The target is the tetracycline repressor TetR C-terminal domain-containing protein of Actinoallomurus iriomotensis, possibly just one domain of it. Its binding site is a largely hydrophobic helical surface bordered by a polar loop and charged side chains.

Target sequence: MADSMFEAEMAVLDRPGPGMDWADWLVARSRAVRRAMLSHRDGGRLREHMHDPSGQWPGLELLLQMMEEAGFTVEDAMSAIFAVGHHILGSVIAQQEDQVPPGAGNAGIDARRFPRVARAVALRAEGRDHDREFEYGLAMLVAGCRAMLDRR

Starting sequence of the 67-residue minibinder: SESEEARRKLKELSEKVLKEAQDSTARLEARIALRLLKKGLDSDAMVNFLYFMISLMFEIDKARRAR

This is the structural model for those sequences.
């Protein structure tokens, strides 16, 4: 069970699903990577097996090929991949460290002078929708990548 | 175990990056990886992701230094 579920989720890391273009695959891959990173061994339910990290080169090669065929230079494709990779890592770290104690809000903000900052802080203190934040950033990055192609 | 081996490989790579790499982002990521390993990095997927990203940055750094 665990190994076959893991293999099914890992399949999108190596190649796109049916009908996916480069952007669909980048999004799907990013979601799968994030889920795997968040699925650590709290309670020891499922054992995750690490593949040799060098085994990730075929997936990278194919993604670069698809992006190049779509009109990216390899340099720009790599920049996009790094941007997405850093977004994934930052999102996971922030989510795993998001244990805001009750009363840890930013009580020193002068809301008359900084009403929008105060409102943003209050919303964040009520709780974070980490999935929504991740998806928003991912969508912005992918839309930016498409816009870069249109300027060419 | 494979899990322990993966963590050892990440540690060795990160230490090598800090000794040899000039790219500041690669060095920063290596420091982050070492700190996470010291705290007890429980996610094998996180170990794999860090290893991949740092490896890629290190290869780029080596290519830049070779030109």
């Amino acid at each position: 069970m665990a190994d076959s579920m893991f293999e099914a989720e890992m399949a999108v890391l190596d190649r796109p699903g049916p009908g996916m273009d480069w952007a669909d695959w980048l999004v799907a891959r990013s979601r799968a990577v994030r889920r795997a990173m968040l699925s650590h061994r709290d309670g020891g339910r499922l054992r995750e097996h690490m593949h040799d990290p060098s085994g990730q080169w075929p997936g990278l090669e194919l993604l670069l090929q698809m992006m190049e065929e779509a009109g990216f230079t390899v340099e720009d494709a790599m920049s996009a991949i790094f941007a997405v990779g850093h977004h994934i890592l930052g999102s996971v770290i922030a989510q795993q460290e998001d244990q805001v104690p009750p009363g840890a809000g930013n009580a020193g903000i002068d809301a008359r002078r900084f009403p929008r900052v105060a409102r943003a802080v209050a919303l964040r203190a009520e709780g974070r929708d980490h999935d929504r934040e991740f998806e928003y950033g991912l969508a912005m990055l992918v839309a930016g990548c498409r816009a870069m192609l249109d300027r060419r | 175990s494979e899990s322990e081996e993966a963590r050892r490989k990440l540690k060795e790579l990160s230490e090598k990056v800090l000794k040899e790499a000039q790219d500041s982002t690669a060095r920063l990521e290596a420091r982050i990886a070492l700190r996470l390993l010291k705290k007890g990095l429980d996610s094998d997927a996180m170990v794999n992701f860090l290893y991949f990203m740092i490896s890629l940055m290190f290869e780029i750094d080596k290519a830049r230094r070779a030109r």

The site's helices carry target Val33, Met37, Trp57, Leu60, Phe82, His86 and Leu89, among others, and the loop includes target Ser39 to Gly44. The binder initially engages mainly through helix 3. All structures here are computed models, and the binding outcomes are predictions drawn from them, not measurements. Each design mutates the baseline, meaning the best binder so far, and is compared with it.

## Design 1: Arg65Glu

Given Arg65Glu, binding is expected to be about unaltered. Neither side chain at this helix 3 position keeps contact with the target, which probably explains why reversing the charge matters little. The starting binder remains the baseline.

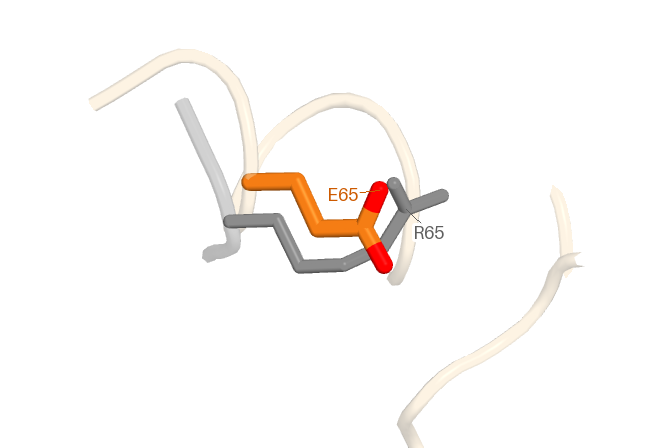
Arg65Glu is shown with the old side chain gray and the new one orange; target residues, blue in close-ups, are too distant to appear. Only one of the repeated predictions is pictured each time, with dashes for its possible hydrogen bonds; the discussion ignores those that don't recur across predictions.

## Design 2: Glu29Trp, Ser43Tyr, Leu56Ile

Combining Glu29Trp, Ser43Tyr and Leu56Ile is likely a setback. In the baseline, binder Glu29 on helix 2 grazes target His86 and Leu89, loop residue Ser43 hydrogen-bonds to the backbone of target Met37, and Leu56 sits among target Trp57, Leu60, Met78 and Phe82. The mutant cannot be placed reliably, so its contacts identify no culprit. It is dropped.

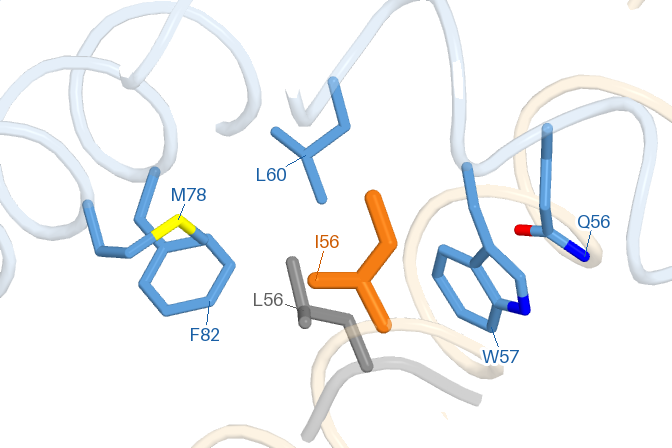
Leu56Ile is shown with target Trp57, Leu60, Met78 and Phe82.

## Design 3: Ser43Tyr

The binder with Ser43Tyr alone is predicted to bind less avidly than the baseline. No dependable complex emerges, but a bulky ring plausibly cannot fit where serine reaches the backbone of target Met37. This mutation could account for the setback in design 2, and it is discarded.

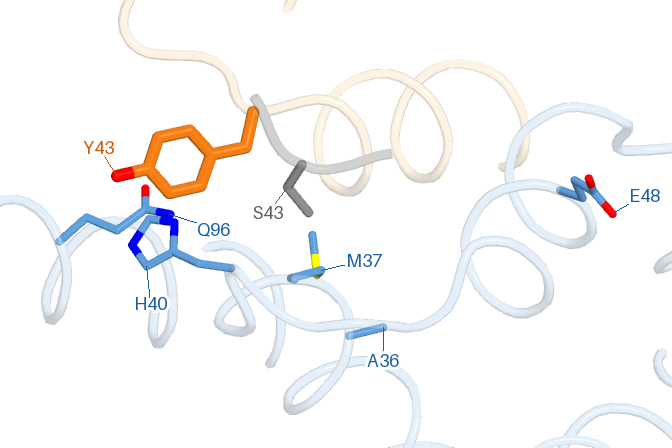
Ser43Tyr is shown near target Ala36, Met37 and His40.

## Design 4: Phe49Lys

Given Phe49Lys, the model expects diminished binding. Binder Phe49 lies against target Val33, Met37, Gly85 and Leu89. The lysine variant's placement is uncertain, though burying a charge in this nonpolar patch would probably be costly. Phenylalanine stays.

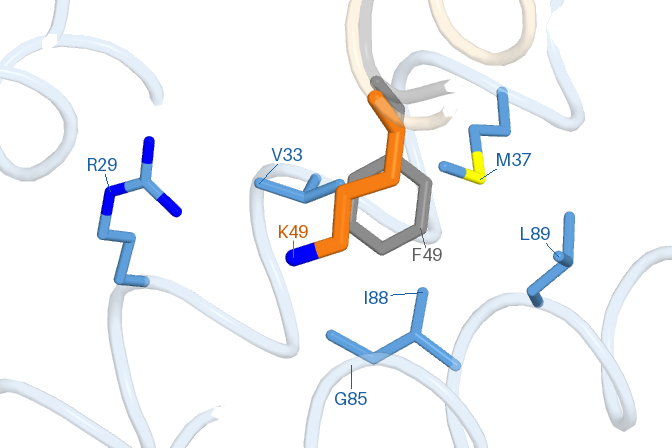
Phe49Lys is shown with target Val33, Met37, Gly85 and Leu89.

## Design 5: Glu29Ile, Leu56Ile

Pairing Glu29Ile with Leu56Ile is likely a wash. Binder Ile29 only brushes target Leu89. Binder Ile56 keeps target Trp57, Leu60 and Phe82 while losing Met78, suggesting that this patch tolerates a similar hydrophobe. Neither is adopted.

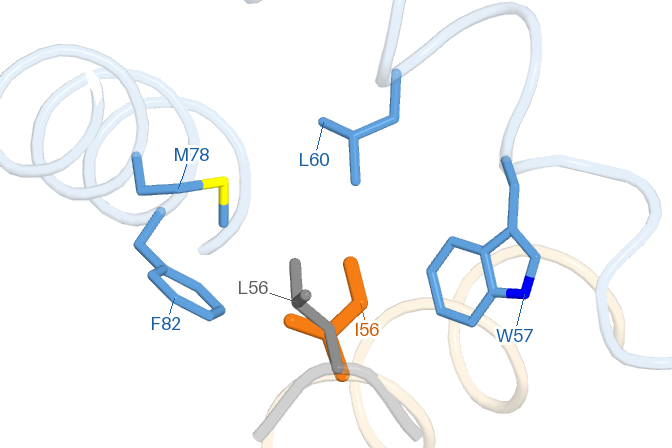
Leu56Ile appears beside target Trp57, Leu60, Met78 and Phe82.

## Design 6: Ala45Asp, Asn48Asp

The binder with Ala45Asp and Asn48Asp is predicted to bind more avidly than the baseline. Binder Ala45, early in helix 3, simply rests on target Ala36 and Met37; aspartate touches target Ala36 and Leu46 and hydrogen-bonds to the backbone of Arg45 and Leu46. Binder position 48 trades contact with target Met50 and a hydrogen bond to Gln56 for a salt bridge with target Arg47, which binder Glu2 now also reaches.

Carboxylates plausibly suit this edge because it offers both an arginine and the exposed backbone NH groups at the start of a helix. The two contributions are not separated, and both mutations enter the baseline.

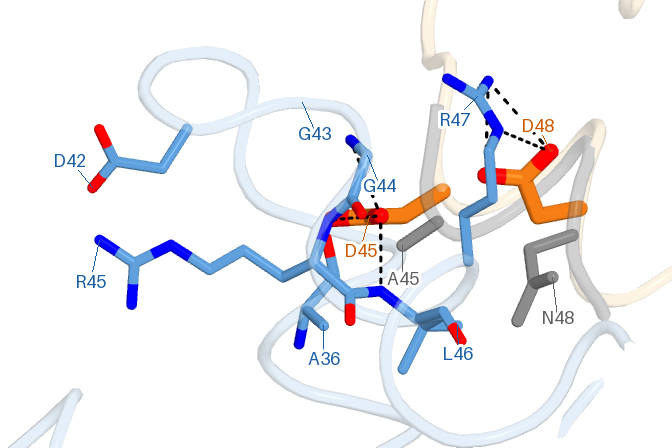
Ala45Asp and Asn48Asp are shown with target Ala36, Arg45, Leu46 and Arg47.

## Design 7: Glu29Tyr

Given Glu29Tyr, the model expects greatly improved binding. In the current baseline, binder Glu29 hydrogen-bonds to target His86. Tyrosine preserves that bond and adds packing against target His86 and Leu89, while binder Met46 and Phe49 also pick up Leu89. The ring probably covers nonpolar surface that glutamate cannot, while still offering a polar tip. Tyr29 is carried forward.

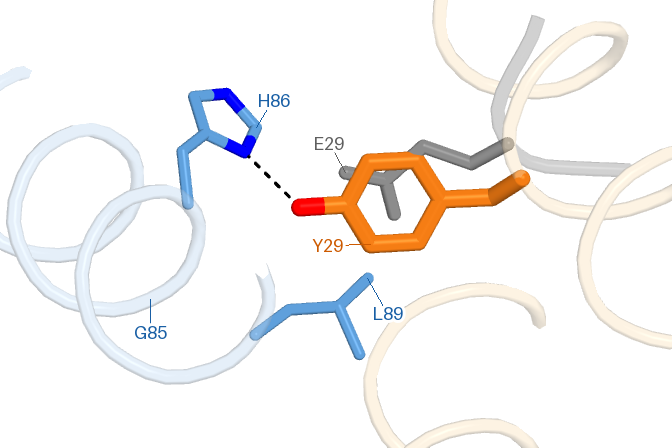
Glu29Tyr is shown with target Gly85, His86 and Leu89.

## Design 8: Phe49Met

Phe49Met is likely a major setback. Methionine retains target Val33 and Met37 but loses Gly85, Ile88 and Leu89. As lysine also fares poorly, the position seems to need both hydrophobicity and the breadth of a ring to span the patch. The baseline keeps Phe49.

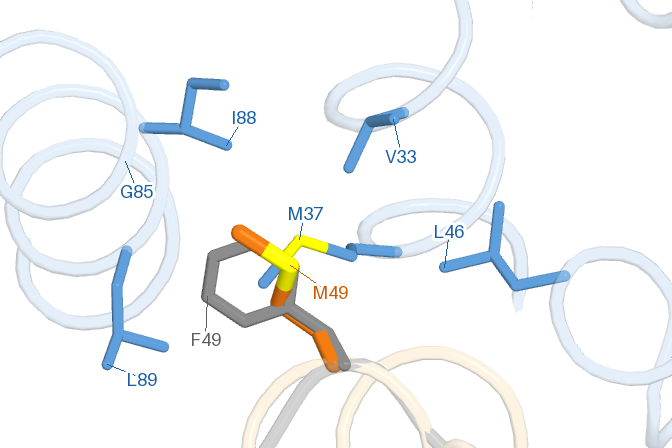
Phe49Met is shown among target Val33, Met37, Ile88 and Leu89.

## Design 9: Asp45Glu, Leu50Lys

The binder with Asp45Glu and Leu50Lys is expected to bind far less avidly than the baseline. Its bound arrangement is unresolved. The longer glutamate might disrupt the bonds to the backbone of target Arg45 and Leu46, and lysine puts a charge where binder Leu50 meets target Leu89. Either could be responsible, and neither is kept.

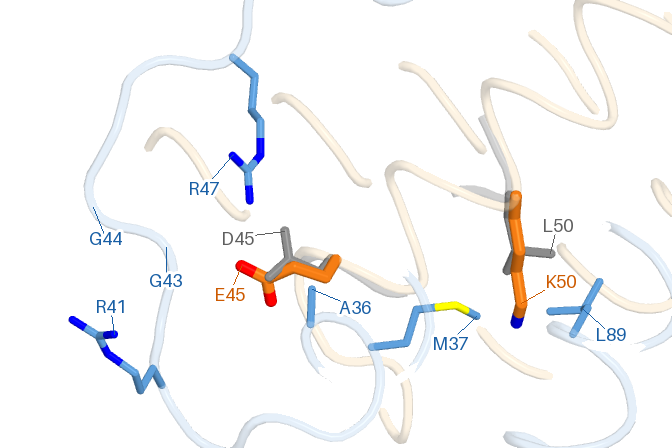
Asp45Glu and Leu50Lys are shown with target Ala36, Gly44, Arg47 and Leu89.

## Design 10: Leu50Arg

Given Leu50Arg, predicted binding is sharply diminished. Leucine's contact with target Leu89 gives way to a complex too uncertain to interpret. A long, charged side chain probably suits this nonpolar spot poorly, which also fits the lysine in design 9. Binder Leu50 stays.

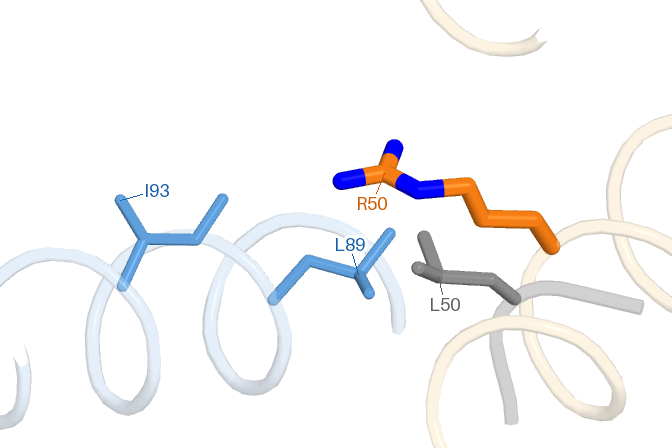
Leu50Arg is shown beside target Leu89 and Ile93.

## Design 11: Tyr29Leu, Met53Ile

Tyr29Leu with Met53Ile is likely a large setback. Binder Leu29 cannot hydrogen-bond to target His86 and only skims it and Leu89. Binder Ile53 keeps methionine's partners, target Phe82 and Gly85. The contacts cast more suspicion on position 29 without clearing 53, and both mutations are dropped.

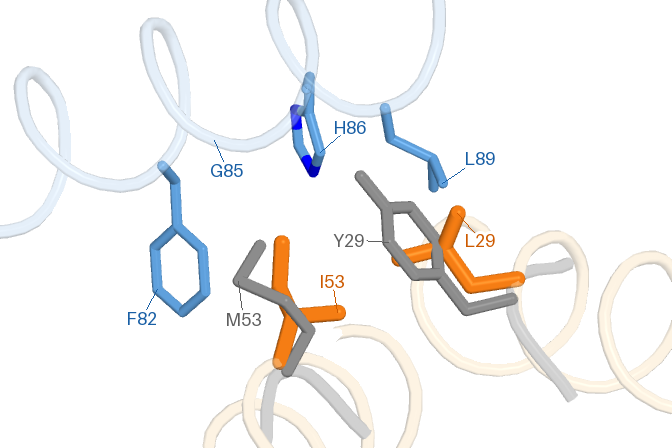
Tyr29Leu and Met53Ile are shown with target Phe82, Gly85, His86 and Leu89.

## Design 12: Asp48Asn, Ile60Met

The binder with Asp48Asn and Ile60Met is predicted to bind much less avidly than the baseline. Neutral binder Asn48 gives up the salt bridge to target Arg47 and touches target Met50 instead. Binder position 60 contacts target Phe82 either way. Loss of the charge pair is the likelier cause, though it is not isolated. The baseline stands.

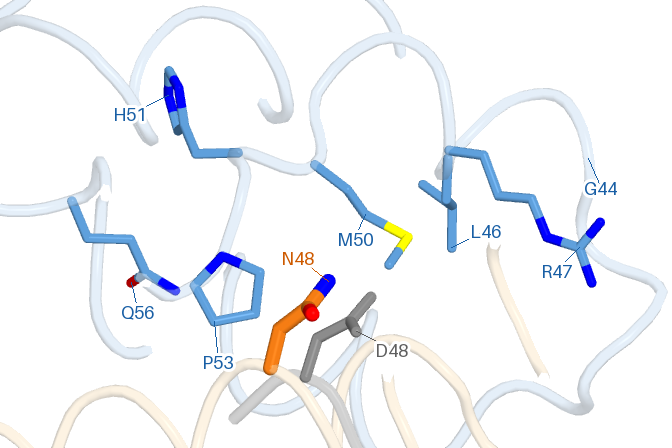
Asp48Asn is shown near target Arg47, Met50 and Gln56.

## Design 13: Tyr29Leu

Given Tyr29Leu alone, the model expects greatly diminished binding. Leucine still reaches target Leu89 but loses both the hydrogen bond and the packing at target His86. Tyrosine's advantage thus seems to lie in combining the polar bond glutamate offers with the nonpolar contact leucine offers. It stays in the baseline.

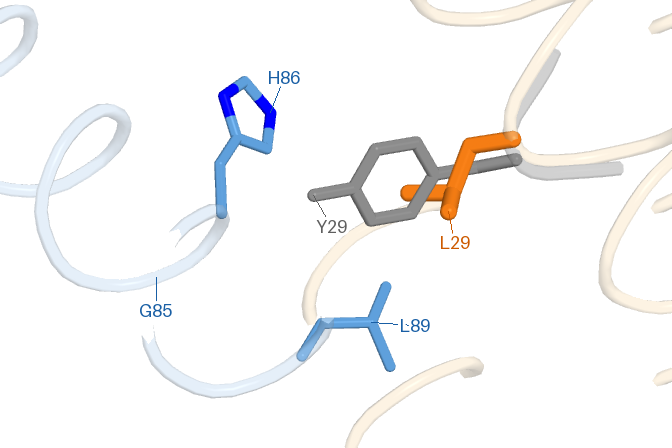
Tyr29Leu is shown with target Gly85, His86 and Leu89.

## Design 14: Glu2Asn, Leu50Met, Leu56Asp

The set Glu2Asn, Leu50Met and Leu56Asp is likely a severe setback. Binder Asn2, on helix 1, loses the salt bridge to target Arg47, while binder Met50 still meets target Leu89. Binder Asp56 retains target Phe82 but loses Trp57, Leu60 and Met78. A carboxylate in a patch that accepts leucine or isoleucine is a plausible cause, although the other mutations may contribute. None is kept.

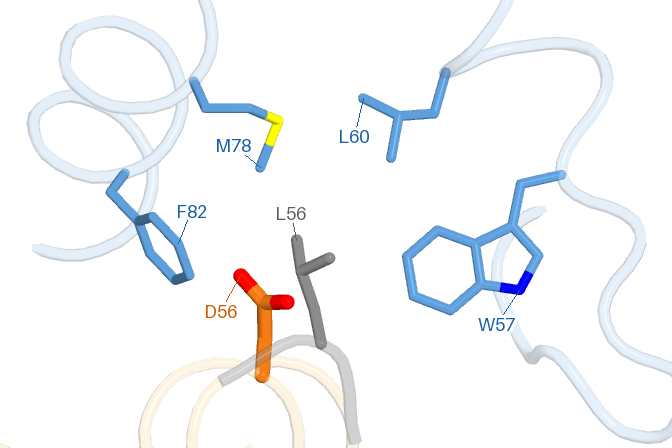
Leu56Asp is shown among target Trp57, Leu60, Met78 and Phe82.

## Design 15: Ile32Asp, Asp44Ala, Phe52Ile

The binder with Ile32Asp, Asp44Ala and Phe52Ile is expected to bind less avidly than the baseline. Binder position 32 loses a faint contact with target Ile93, and position 44 loses its hydrogen bond to the backbone of target Gly43. The smaller binder Ile52 keeps target Met50 but no longer reaches Trp57. Any of these losses could matter, and the baseline is unchanged.

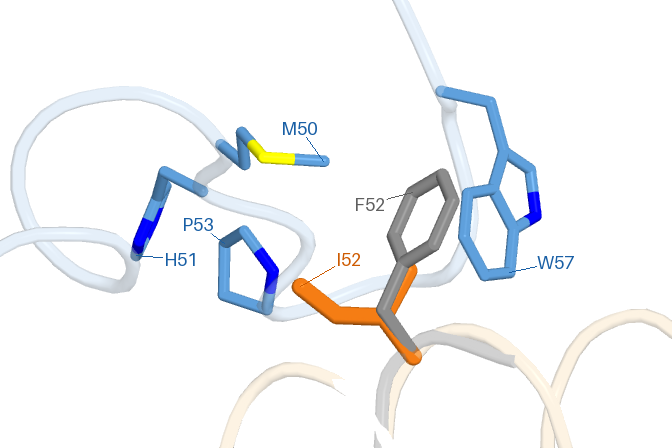
Phe52Ile is shown with target Met50, Pro53 and Trp57.

## Design 16: Asp42Gln, Ser43Asn, Ser55Glu

Given Asp42Gln, Ser43Asn and Ser55Glu, the model expects improved binding. Binder loop position 42, previously without a stable partner, now grazes target Gln96. Binder Asn43 hydrogen-bonds to the backbone of target Ala36 and Ser39 in place of Met37, and position 55 moves from target Pro53 to Trp57. Binder Asp44 also takes over from Glu2 in pairing with target Arg47. A better-seated loop may explain the gain, but no mutation can be credited alone. All three join the baseline.

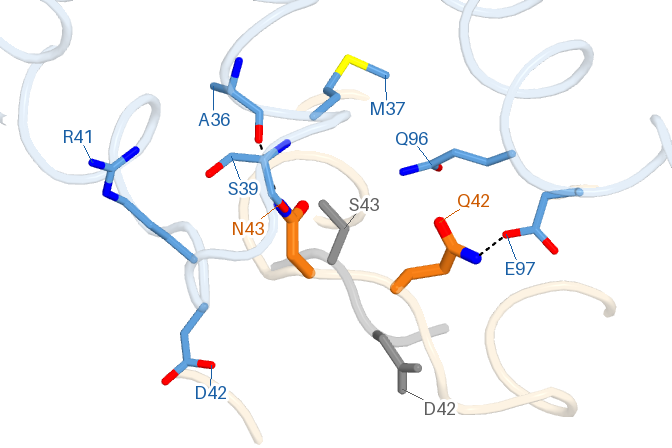
Asp42Gln and Ser43Asn are shown with target Ala36, Met37, Ser39 and Gln96.

## Design 17: Gln42Asp, Asp45Ala, Asp48Asn

Reverting to starting residues with Gln42Asp, Asp45Ala and Asp48Asn is likely a setback. Binder Asp42 loses the light touch on target Gln96, binder Ala45 loses the backbone bonds to target Gly44, Arg45 and Leu46, and binder Asn48 loses target Arg47. The binder shifts, bringing helix 1 onto target Leu46 and Met50 while breaking its Asn43 hydrogen bonds and the salt bridge from its Lys39 to target Glu97. This is consistent with the aspartates at 45 and 48 anchoring this edge. The reversions are discarded.

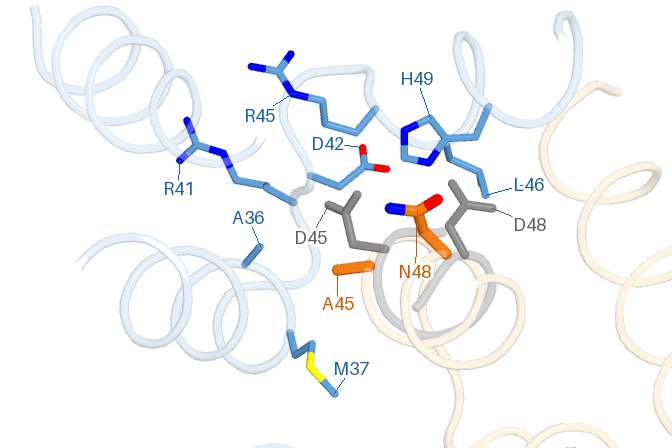
Asp45Ala and Asp48Asn are shown with target Ala36, Met37, Arg45 and Leu46.

## The resulting binder

Design 16 is the best overall, with predicted binding far better than the start and a confidently modelled interface. It carries Glu29Tyr, Asp42Gln, Ser43Asn, Ala45Asp, Asn48Asp and Ser55Glu.

Final sequence: SESEEARRKLKELSEKVLKEAQDSTARLYARIALRLLKKGLQNDDMVDFLYFMIELMFEIDKARRAR

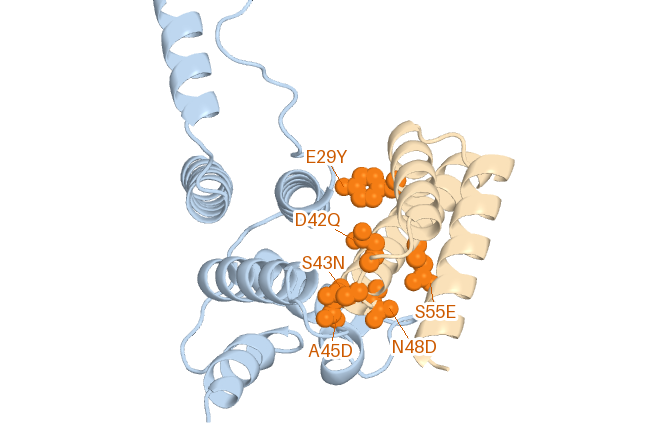
The whole final complex is shown with the target pale blue, the binder pale orange and side chains that differ from the start as orange spheres.

## What the predictions favor

The predictions favor a hydrophobic face on binder helix 3. Phe49 spans the patch from target Val33 to Leu89, Leu50 rests on target Leu89, and leucine or isoleucine at 56 meets target Trp57, Leu60 and Phe82. Binder Met46, Phe52, Met53, Met57 and Ile60 complete the face, though none is tested alone. From helix 2, tyrosine at 29 is strongly favored, offering target His86 both a ring and a hydrogen bond.

At the polar edge, the evidence comes mostly from grouped mutations and favors compact side chains: binder Asn43 and Asp45 for the target's backbone, and Asp44 and Asp48 for target Arg47. The predictions argue against a bulky ring at binder position 43, aliphatic replacements for the rings at 29 and 49, loss of the acids at 45 and 48, and charge at 49, 50 and probably 56.